# Redesigning an antibody against CheX

A glutamate in a loop of CheX, a protein from Rhodobacterales, is the meeting point for both chains of the antibody Fv studied here. The heavy-chain and light-chain loops each hydrogen bond to it.

The target sequence, which may be one domain of the protein: MMTITYKLPGHLDSAVAAPLASELTDRCGQPICIDAGEVTFVGTLPLQILVAARKQWAEDEQSFQIAPLSQAFVASVEGLGVSLQDINATDTGLAAGEGRA

The starting antibody: VH: EVQLQESGPSLVKPSQTLSLTCSVTGDSVSGKPASWIRKFPGNKLEYMGYISRSGKTTYHPSLKSRISITRDTSKNQYYLQLNSVTTEDTATYYCARNMLAYWGQGTSVTVSS VL: DIVLTQSPATLSVTPGDSVSLSCRASQSIINALHWYQQKSHESPRLLIKYASQLESGIPSRFSGSGSGTDFTLSINSVETEDFGMYFCQQSFSRLYTFGGGTKLEIK

A model of the two together, with the target as the first chain:
Amino acid sequence: MMTITYKLPGHLDSAVAAPLASELTDRCGQPICIDAGEVTFVGTLPLQILVAARKQWAEDEQSFQIAPLSQAFVASVEGLGVSLQDINATDTGLAAGEGRA
Amino acid sequence: EVQLQESGPSLVKPSQTLSLTCSVTGDSVSGKPASWIRKFPGNKLEYMGYISRSGKTTYHPSLKSRISITRDTSKNQYYLQLNSVTTEDTATYYCARNMLAYWGQGTSVTVSS
Amino acid sequence: DIVLTQSPATLSVTPGDSVSLSCRASQSIINALHWYQQKSHESPRLLIKYASQLESGIPSRFSGSGSGTDFTLSINSVETEDFGMYFCQQSFSRLYTFGGGTKLEIK
Repeated sequence: MMTITYKLPGHLDSAVAAPLASELTDRCGQPICIDAGEVTFVGTLPLQILVAARKQWAEDEQSFQIAPLSQAFVASVEGLGVSLQDINATDTGLAAGEGRA
Repeated sequence: EVQLQESGPSLVKPSQTLSLTCSVTGDSVSGKPASWIRKFPGNKLEYMGYISRSGKTTYHPSLKSRISITRDTSKNQYYLQLNSVTTEDTATYYCARNMLAYWGQGTSVTVSS
Repeated sequence: DIVLTQSPATLSVTPGDSVSLSCRASQSIINALHWYQQKSHESPRLLIKYASQLESGIPSRFSGSGSGTDFTLSINSVETEDFGMYFCQQSFSRLYTFGGGTKLEIK
């Protein structure tokens, strides 16, 4: 199994934090790509879970990627003071460094 | 600061088993993954395999019948065993951690009669 | 296996030149592409992780770009210490693979 894709629900508030943590825990031990393309909102607790998951995958030495991104996802994450690089979130159509140097 | 150092024989005869050790200082190997990589003459790198946090292994398909990666937490070491070697296994062997950010110095192994 | 094709195989330059090294993946790996330098008789040294993230302690003349299948390592104003082999490596799959390398040598 090469890479697991997991699609985030559209509205990530505190109510979905525990299910989110459970879904990520079930997928540990292999590379993951998280689809944030339809996200409309990210609250603080779900964001902390994504940050923690990024660290867990790094400790497992497995790649952790978030792509594609919605505008709302980007705005929520940056508005909460987390850089997209900290959770390796990149827009596949507009990712930094895509194209010619 | 985490340091890795490979050790083992520099010369192995064809059909023998190559056994290498990766000694770790500055961190524990308990619950910690690691990788083995080799560089052939001509500067070609091959990822050989990986041992996970839980001790599960993933091996390059071409090596799967001959390779074993293990660890010993009491000695703080990882091990590579490669059975039935041929001259094509002549390479420099590395252990690495942290998504290949930390590499050992490498150990050169020649397989020759 | 995810195949990484590096080009050119050899790049001959004079110190002070600016250069770009290419790595192409056989399928999209999003940004799970990393760049290493290896000098003679040394271990590989991580330069760039996740296509564009400069590793701590690496000079800022190194930069990386790209996503999906096409990736570039750029060196602005090559220094004499930069000569050696450069490899790309993907971590998109559990079985990491490396490119064939680009040798950067003095003209």

All structures here are computer predictions, and so is every effect on binding drawn from them. Numbering runs sequentially along each chain. Antibody residues are labelled heavy-chain or light-chain, and all others belong to the target.

That glutamate is Glu61. Beside it lie the acidic Glu59 and Asp60, facing the heavy chain, and a strand running through Ser63 and Gln65, facing the light chain. Each mutant is built on the best design so far and compared with it.

1. Taken together, light-chain Tyr50Ala and Phe92Asn appear to strongly disfavor predicted binding. The tyrosine, in CDR-L2, rests against Ser63 and Asn88, while the phenylalanine, in CDR-L3, covers Thr3. Removing both rings probably gives up too much buried surface, although the mutant cannot be placed reliably enough to tell.

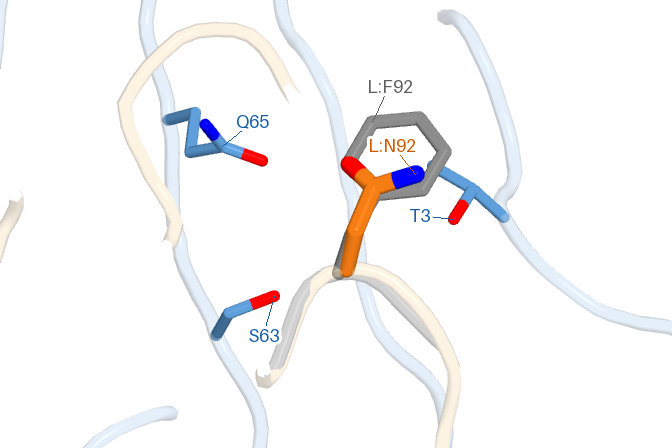
Light-chain Phe92Asn, laid onto the earlier pose near Thr3, Ser63 and Gln65, with the old side chain gray, the new one orange and target residues blue. In every panel, a dashed line is a polar contact in that particular model; the text goes by what most predictions agree on, which may be fewer bonds.

2. After heavy-chain Pro33Arg and light-chain Asn31Leu, the binder is expected to show a large loss in affinity. The CDR-H1 proline sits against Asp60 and Glu61, and the CDR-L1 asparagine hydrogen bonds to Asn88 and touches Thr90. Arginine suits the acids in charge but may be too bulky, and leucine's side chain cannot hydrogen bond. No dependable complex emerges to test either idea.

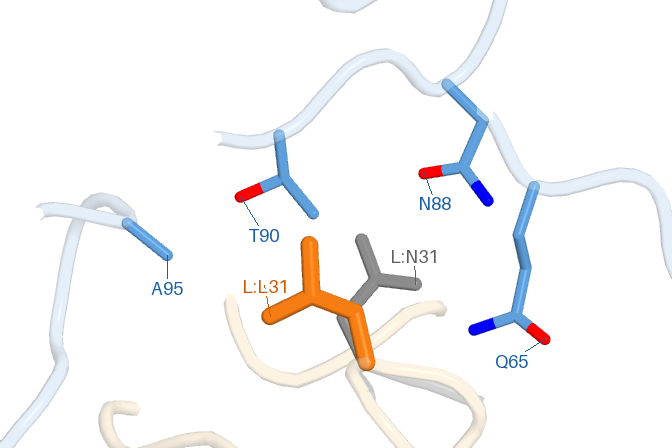
Light-chain Asn31Leu, laid onto the earlier pose near Gln65, Asn88 and Thr90.

3. If the binder takes on light-chain Tyr50Val and Tyr96Met, its predicted engagement is severely impaired. Valine has far less reach toward Ser63 and Asn88, and methionine lacks the hydroxyl with which the CDR-L3 tyrosine can bond to the Glu61 backbone. Either loss could matter, as the mutant's position on the target is unresolved.

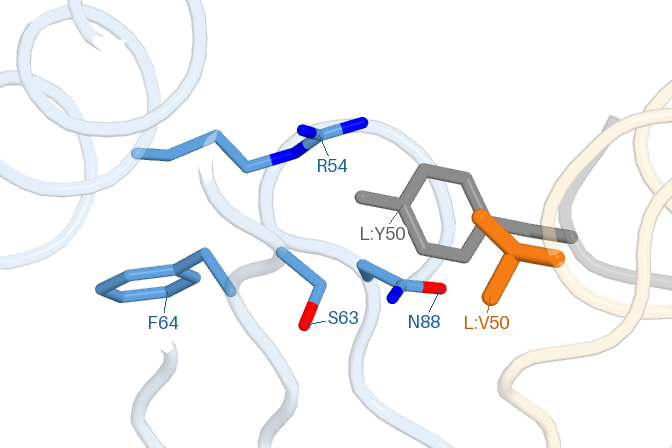
Light-chain Tyr50Val, laid onto the earlier pose near Ser63, Phe64 and Asn88.

4. The heavy-chain Pro33Lys and light-chain Gln53Leu changes badly compromise modelled affinity. Leucine replaces a polar CDR-L2 residue lying against Gln85, and lysine puts another long, positive side chain beside Asp60 and Glu61. The docking is again uncertain, but nearby acids do not seem to guarantee a home for a base.

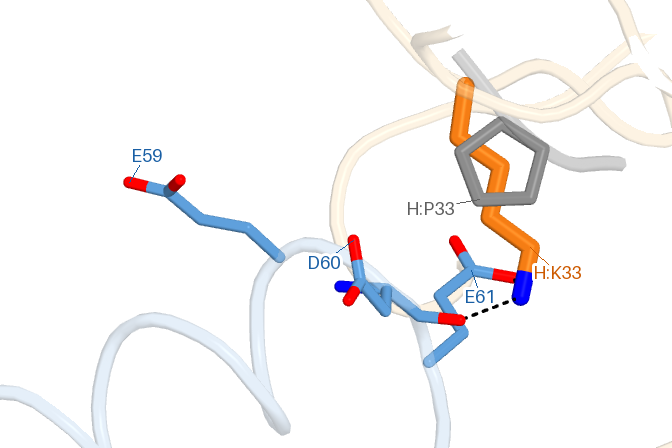
Heavy-chain Pro33Lys beside Glu59, Asp60 and Glu61.

5. As a pair, heavy-chain Tyr50Asn and light-chain Asn31Ser appear to strongly favor predicted binding. The CDR-H2 tyrosine's hydrogen bonds to Gln62 and the Asp60 backbone disappear, and its replacement makes no lasting contact. The serine gives up Asn88 and Thr90 and bonds to Gln65 through its backbone. Elsewhere, light-chain Phe92 gains contact with Met2 and a backbone-to-backbone bond with Thr3, while light-chain Arg94 pairs with the Met1 backbone. The smaller side chains may let the antibody settle against the target's N-terminus. Both changes carry forward.

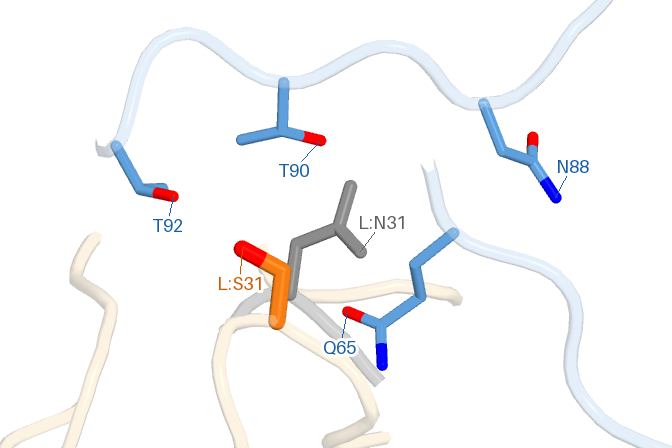
Light-chain Asn31Ser near Gln65, Asn88 and Thr90.

6. With light-chain Tyr50Arg and Phe92His, the binder is predicted to lose much affinity. In the best design so far, the tyrosine spans Ser63, Gln65 and Asn88 and bonds to the Phe64 backbone. Arginine leaves that strand, bonding to Thr90 and the Asn88 backbone. Histidine finds Gln65 but loses Met2 and the backbone pairing with Thr3, and heavy-chain Met99 slips off Gln62 and Ser63. The new polar contacts apparently do not repay the lost packing.

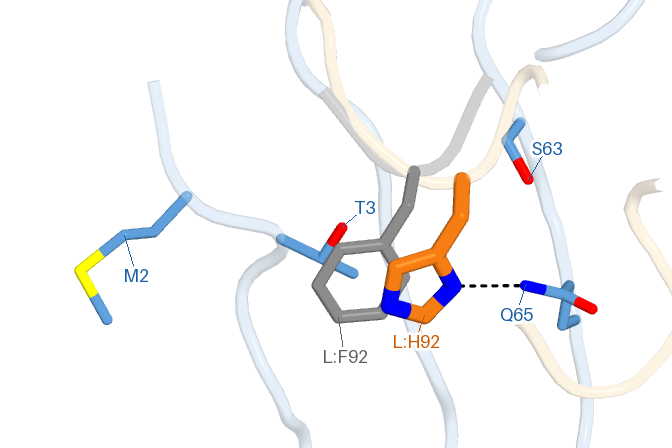
Light-chain Phe92His near Met2, Thr3, Ser63 and Gln65.

7. If the binder adopts heavy-chain Arg53Asn and light-chain Gln53Tyr, its modelled engagement is impaired. The CDR-H2 arginine forms salt bridges with Glu59 and Asp60, which the short, neutral asparagine hardly reaches. The tyrosine stays against Gln85 and trades a hydrogen bond to Asn88 for one to the Ala89 backbone, also meeting Thr90. The lost charge pairing is the likelier cost.

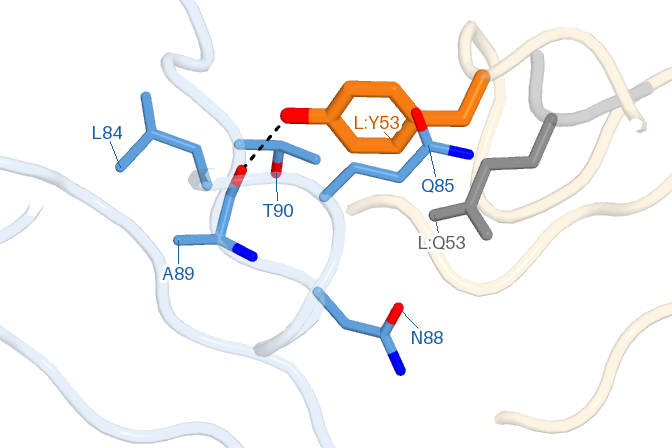
Light-chain Gln53Tyr near Gln85, Asn88, Ala89 and Thr90.

8. Heavy-chain Pro33Lys and light-chain Ser31Ala sharply reduce expected affinity, leaving no trustworthy pose. The serine bonds to Gln65 through its backbone, which alanine could in principle also do. Suspicion therefore leans toward the lysine, which again replaces the compact proline against Glu61.

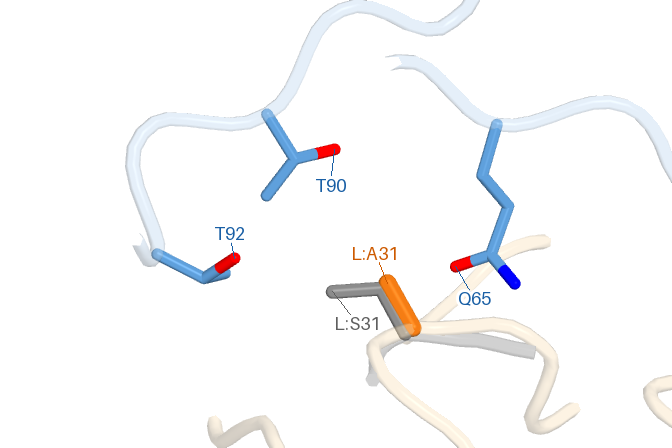
Light-chain Ser31Ala, laid onto the earlier pose near Gln65, Thr90 and Thr92.

9. In combination, light-chain Phe92Ile and Tyr96Phe appear to disfavor predicted binding. Isoleucine still touches Thr3 but loses Met2 and the backbone pairing, suggesting that a branched side chain is a poor stand-in for the flat ring. The new phenylalanine lacks tyrosine's hydroxyl, loses the bond to the Glu61 backbone and only grazes that residue.

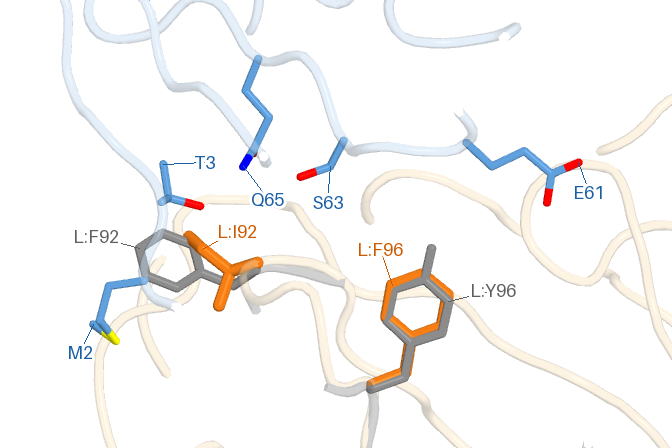
Light-chain Phe92Ile and Tyr96Phe near Met2, Thr3 and Glu61.

10. After heavy-chain Thr58Tyr and light-chain Arg94Gln, the binder is expected to lose affinity. Neither residue at the CDR-H2 position holds a contact with the target. The CDR-L3 arginine bonds to the backbones of Met1 and Gly29 and lies against Pro31 and Gln62, whereas glutamine keeps only Pro31. Light-chain Phe92 also loses its backbone pairing with Thr3, so a looser hold on the N-terminus is a plausible cause.

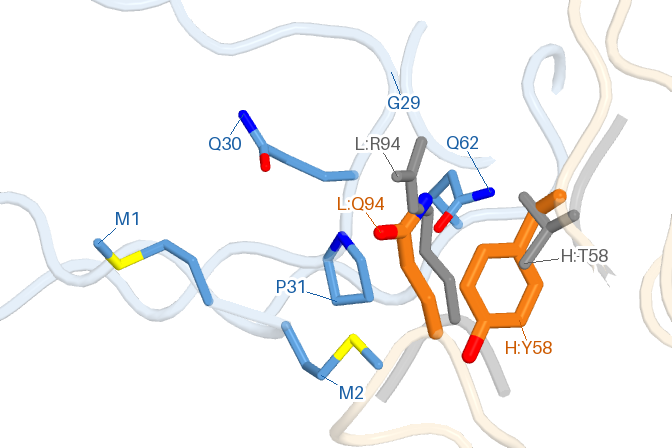
Light-chain Arg94Gln and heavy-chain Thr58Tyr, shown with Met1, Gly29, Pro31 and Gln62.

11. If the binder takes on heavy-chain Pro33Ser and light-chain Ser31Asn, its predicted engagement is greatly impaired. The new serine trades contact with Glu61 for Asp60 and hydrogen bonds to the Glu59 backbone. The restored asparagine keeps Gln65 and recovers Asn88 and Thr90. Yet light-chain Ile2 and Phe92 both lose Met2, and the backbone pairing with Thr3 goes too. These local gains seem to come at the expense of the N-terminal fit.

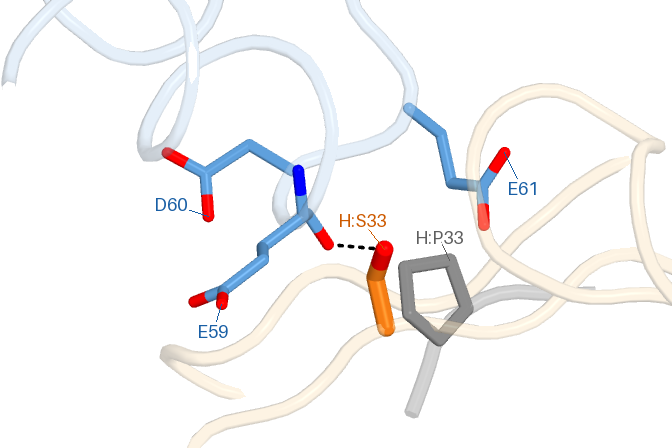
Heavy-chain Pro33Ser beside Glu59, Asp60 and Glu61.

12. The heavy-chain Asn98Gly and light-chain Arg94Leu changes boost modelled affinity. Glycine, in CDR-H3, keeps the backbone bond to Glu61, which needs no side chain. Leucine gives up the Gly29 bond but retains the Met1 backbone pairing and the contacts with Pro31 and Gln62, and now nestles against Met1 as well. Heavy-chain Pro33 also regains Asp60. A hydrophobic side chain plausibly suits the methionine and proline better than arginine or glutamine does. Both changes carry forward.

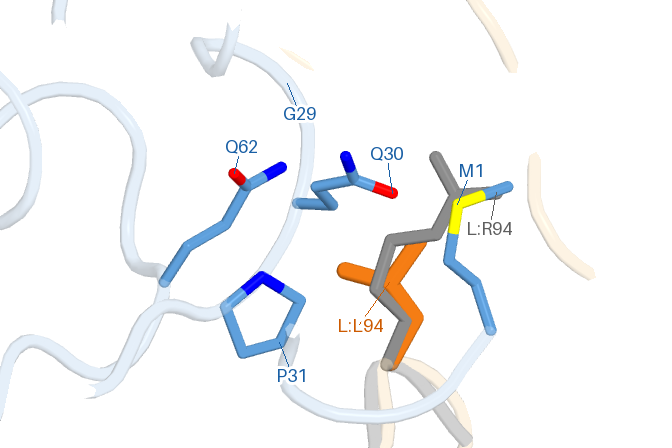
Light-chain Arg94Leu near Met1, Gly29, Pro31 and Gln62.

13. Taken together, light-chain Ile29Val and Phe92His appear to disfavor predicted binding. Isoleucine and valine alike only brush Gln65 from CDR-L1. Histidine adds a hydrogen bond to Thr3 but again loses Met2 and the backbone pairing, while light-chain Leu94 comes off Gln62. The methionine seems to prefer a nonpolar ring.

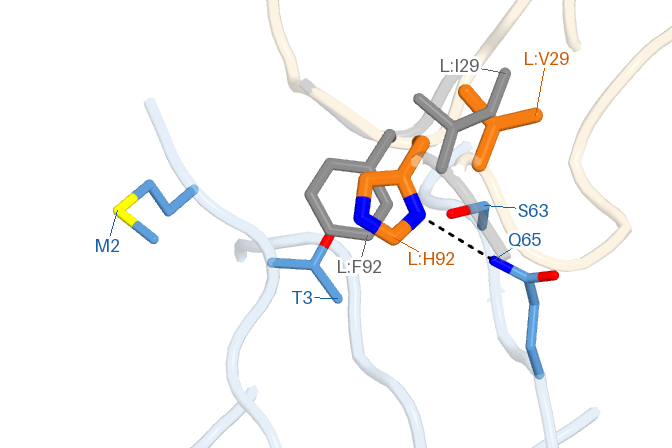
Light-chain Phe92His and Ile29Val near Met2, Thr3 and Gln65.

14. With heavy-chain Pro33His and light-chain Tyr50Gln, the binder is expected to show a steep loss in affinity. Histidine may crowd Asp60 and Glu61, and glutamine lacks the broad face that tyrosine lays across Ser63, Gln65 and Asn88. Both explanations are tentative, since the mutant has no convincing placement.

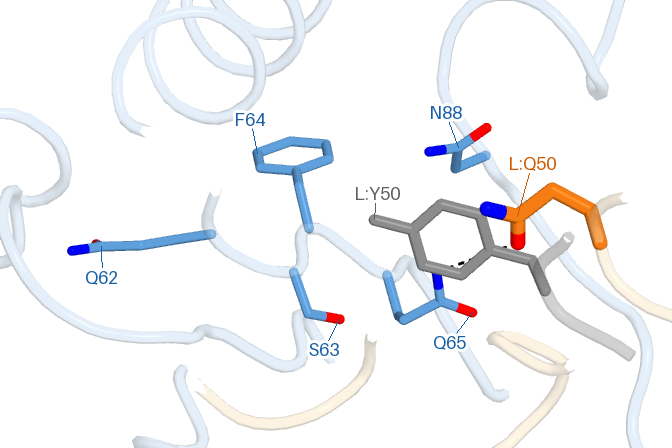
Light-chain Tyr50Gln near Ser63, Phe64, Gln65 and Asn88.

15. If the binder adopts light-chain Ser31Asp and Ser93Thr, its predicted engagement is heavily impaired. Aspartate brings a charge to the position that bonds to Gln65, and threonine adds a branch where the CDR-L3 serine touches Met2. Both spots may be tight, but with no reliable complex, the contacts cannot explain the size of the drop.

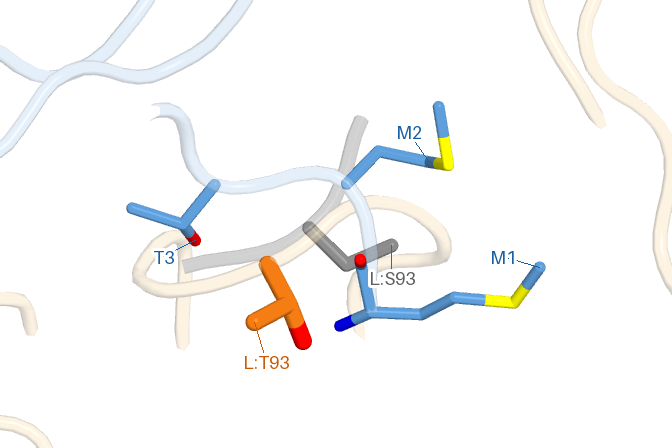
Light-chain Ser93Thr near Met1, Met2 and Thr3.

The best design overall is mutant 12, which carries heavy-chain Tyr50Asn and Asn98Gly with light-chain Asn31Ser and Arg94Leu. Its interface is modelled with confidence, and its predicted binding is far better than the starting antibody's.

The final sequence: VH: EVQLQESGPSLVKPSQTLSLTCSVTGDSVSGKPASWIRKFPGNKLEYMGNISRSGKTTYHPSLKSRISITRDTSKNQYYLQLNSVTTEDTATYYCARGMLAYWGQGTSVTVSS VL: DIVLTQSPATLSVTPGDSVSLSCRASQSIISALHWYQQKSHESPRLLIKYASQLESGIPSRFSGSGSGTDFTLSINSVETEDFGMYFCQQSFSLLYTFGGGTKLEIK

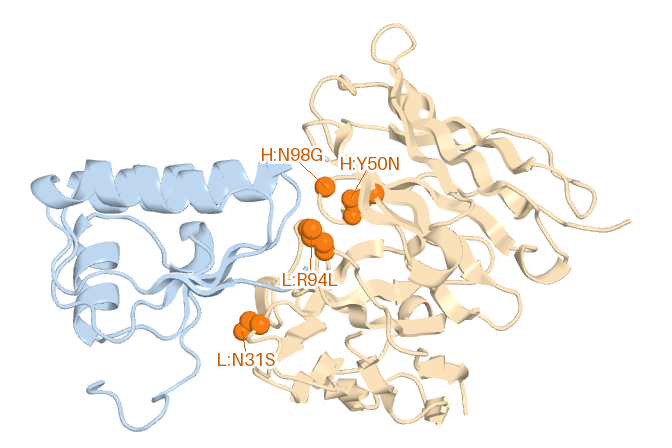
The final complex, with the target pale blue, the binder pale orange and side chains that differ from the start as orange spheres.

So what does CheX want? Every change came with a partner, so preferences at single positions are inferences.

At the target's N-terminus, the predictions favor backbone pairing surrounded by nonpolar contact, with light-chain Phe92 over Met2 and Thr3 and light-chain Leu94 against Met1 and Pro31. Along the Ser63 to Gln65 strand, they favor the broad ring of light-chain Tyr50 and the small, neutral light-chain Ser31.

Around the acidic patch, they favor a positive heavy-chain Arg53 for Glu59 and Asp60, a compact heavy-chain Pro33, and the hydroxyl of light-chain Tyr96 for the Glu61 backbone. Heavy-chain Gly98 and Met99 hold Glu61 through their own backbones, and heavy-chain position 50 can do without its ring.

The predictions disfavor bulky or basic replacements for heavy-chain Pro33, swapping out the light-chain aromatics, and adding hydrogen bonds at the cost of the fit against Met1, Met2 and Thr3.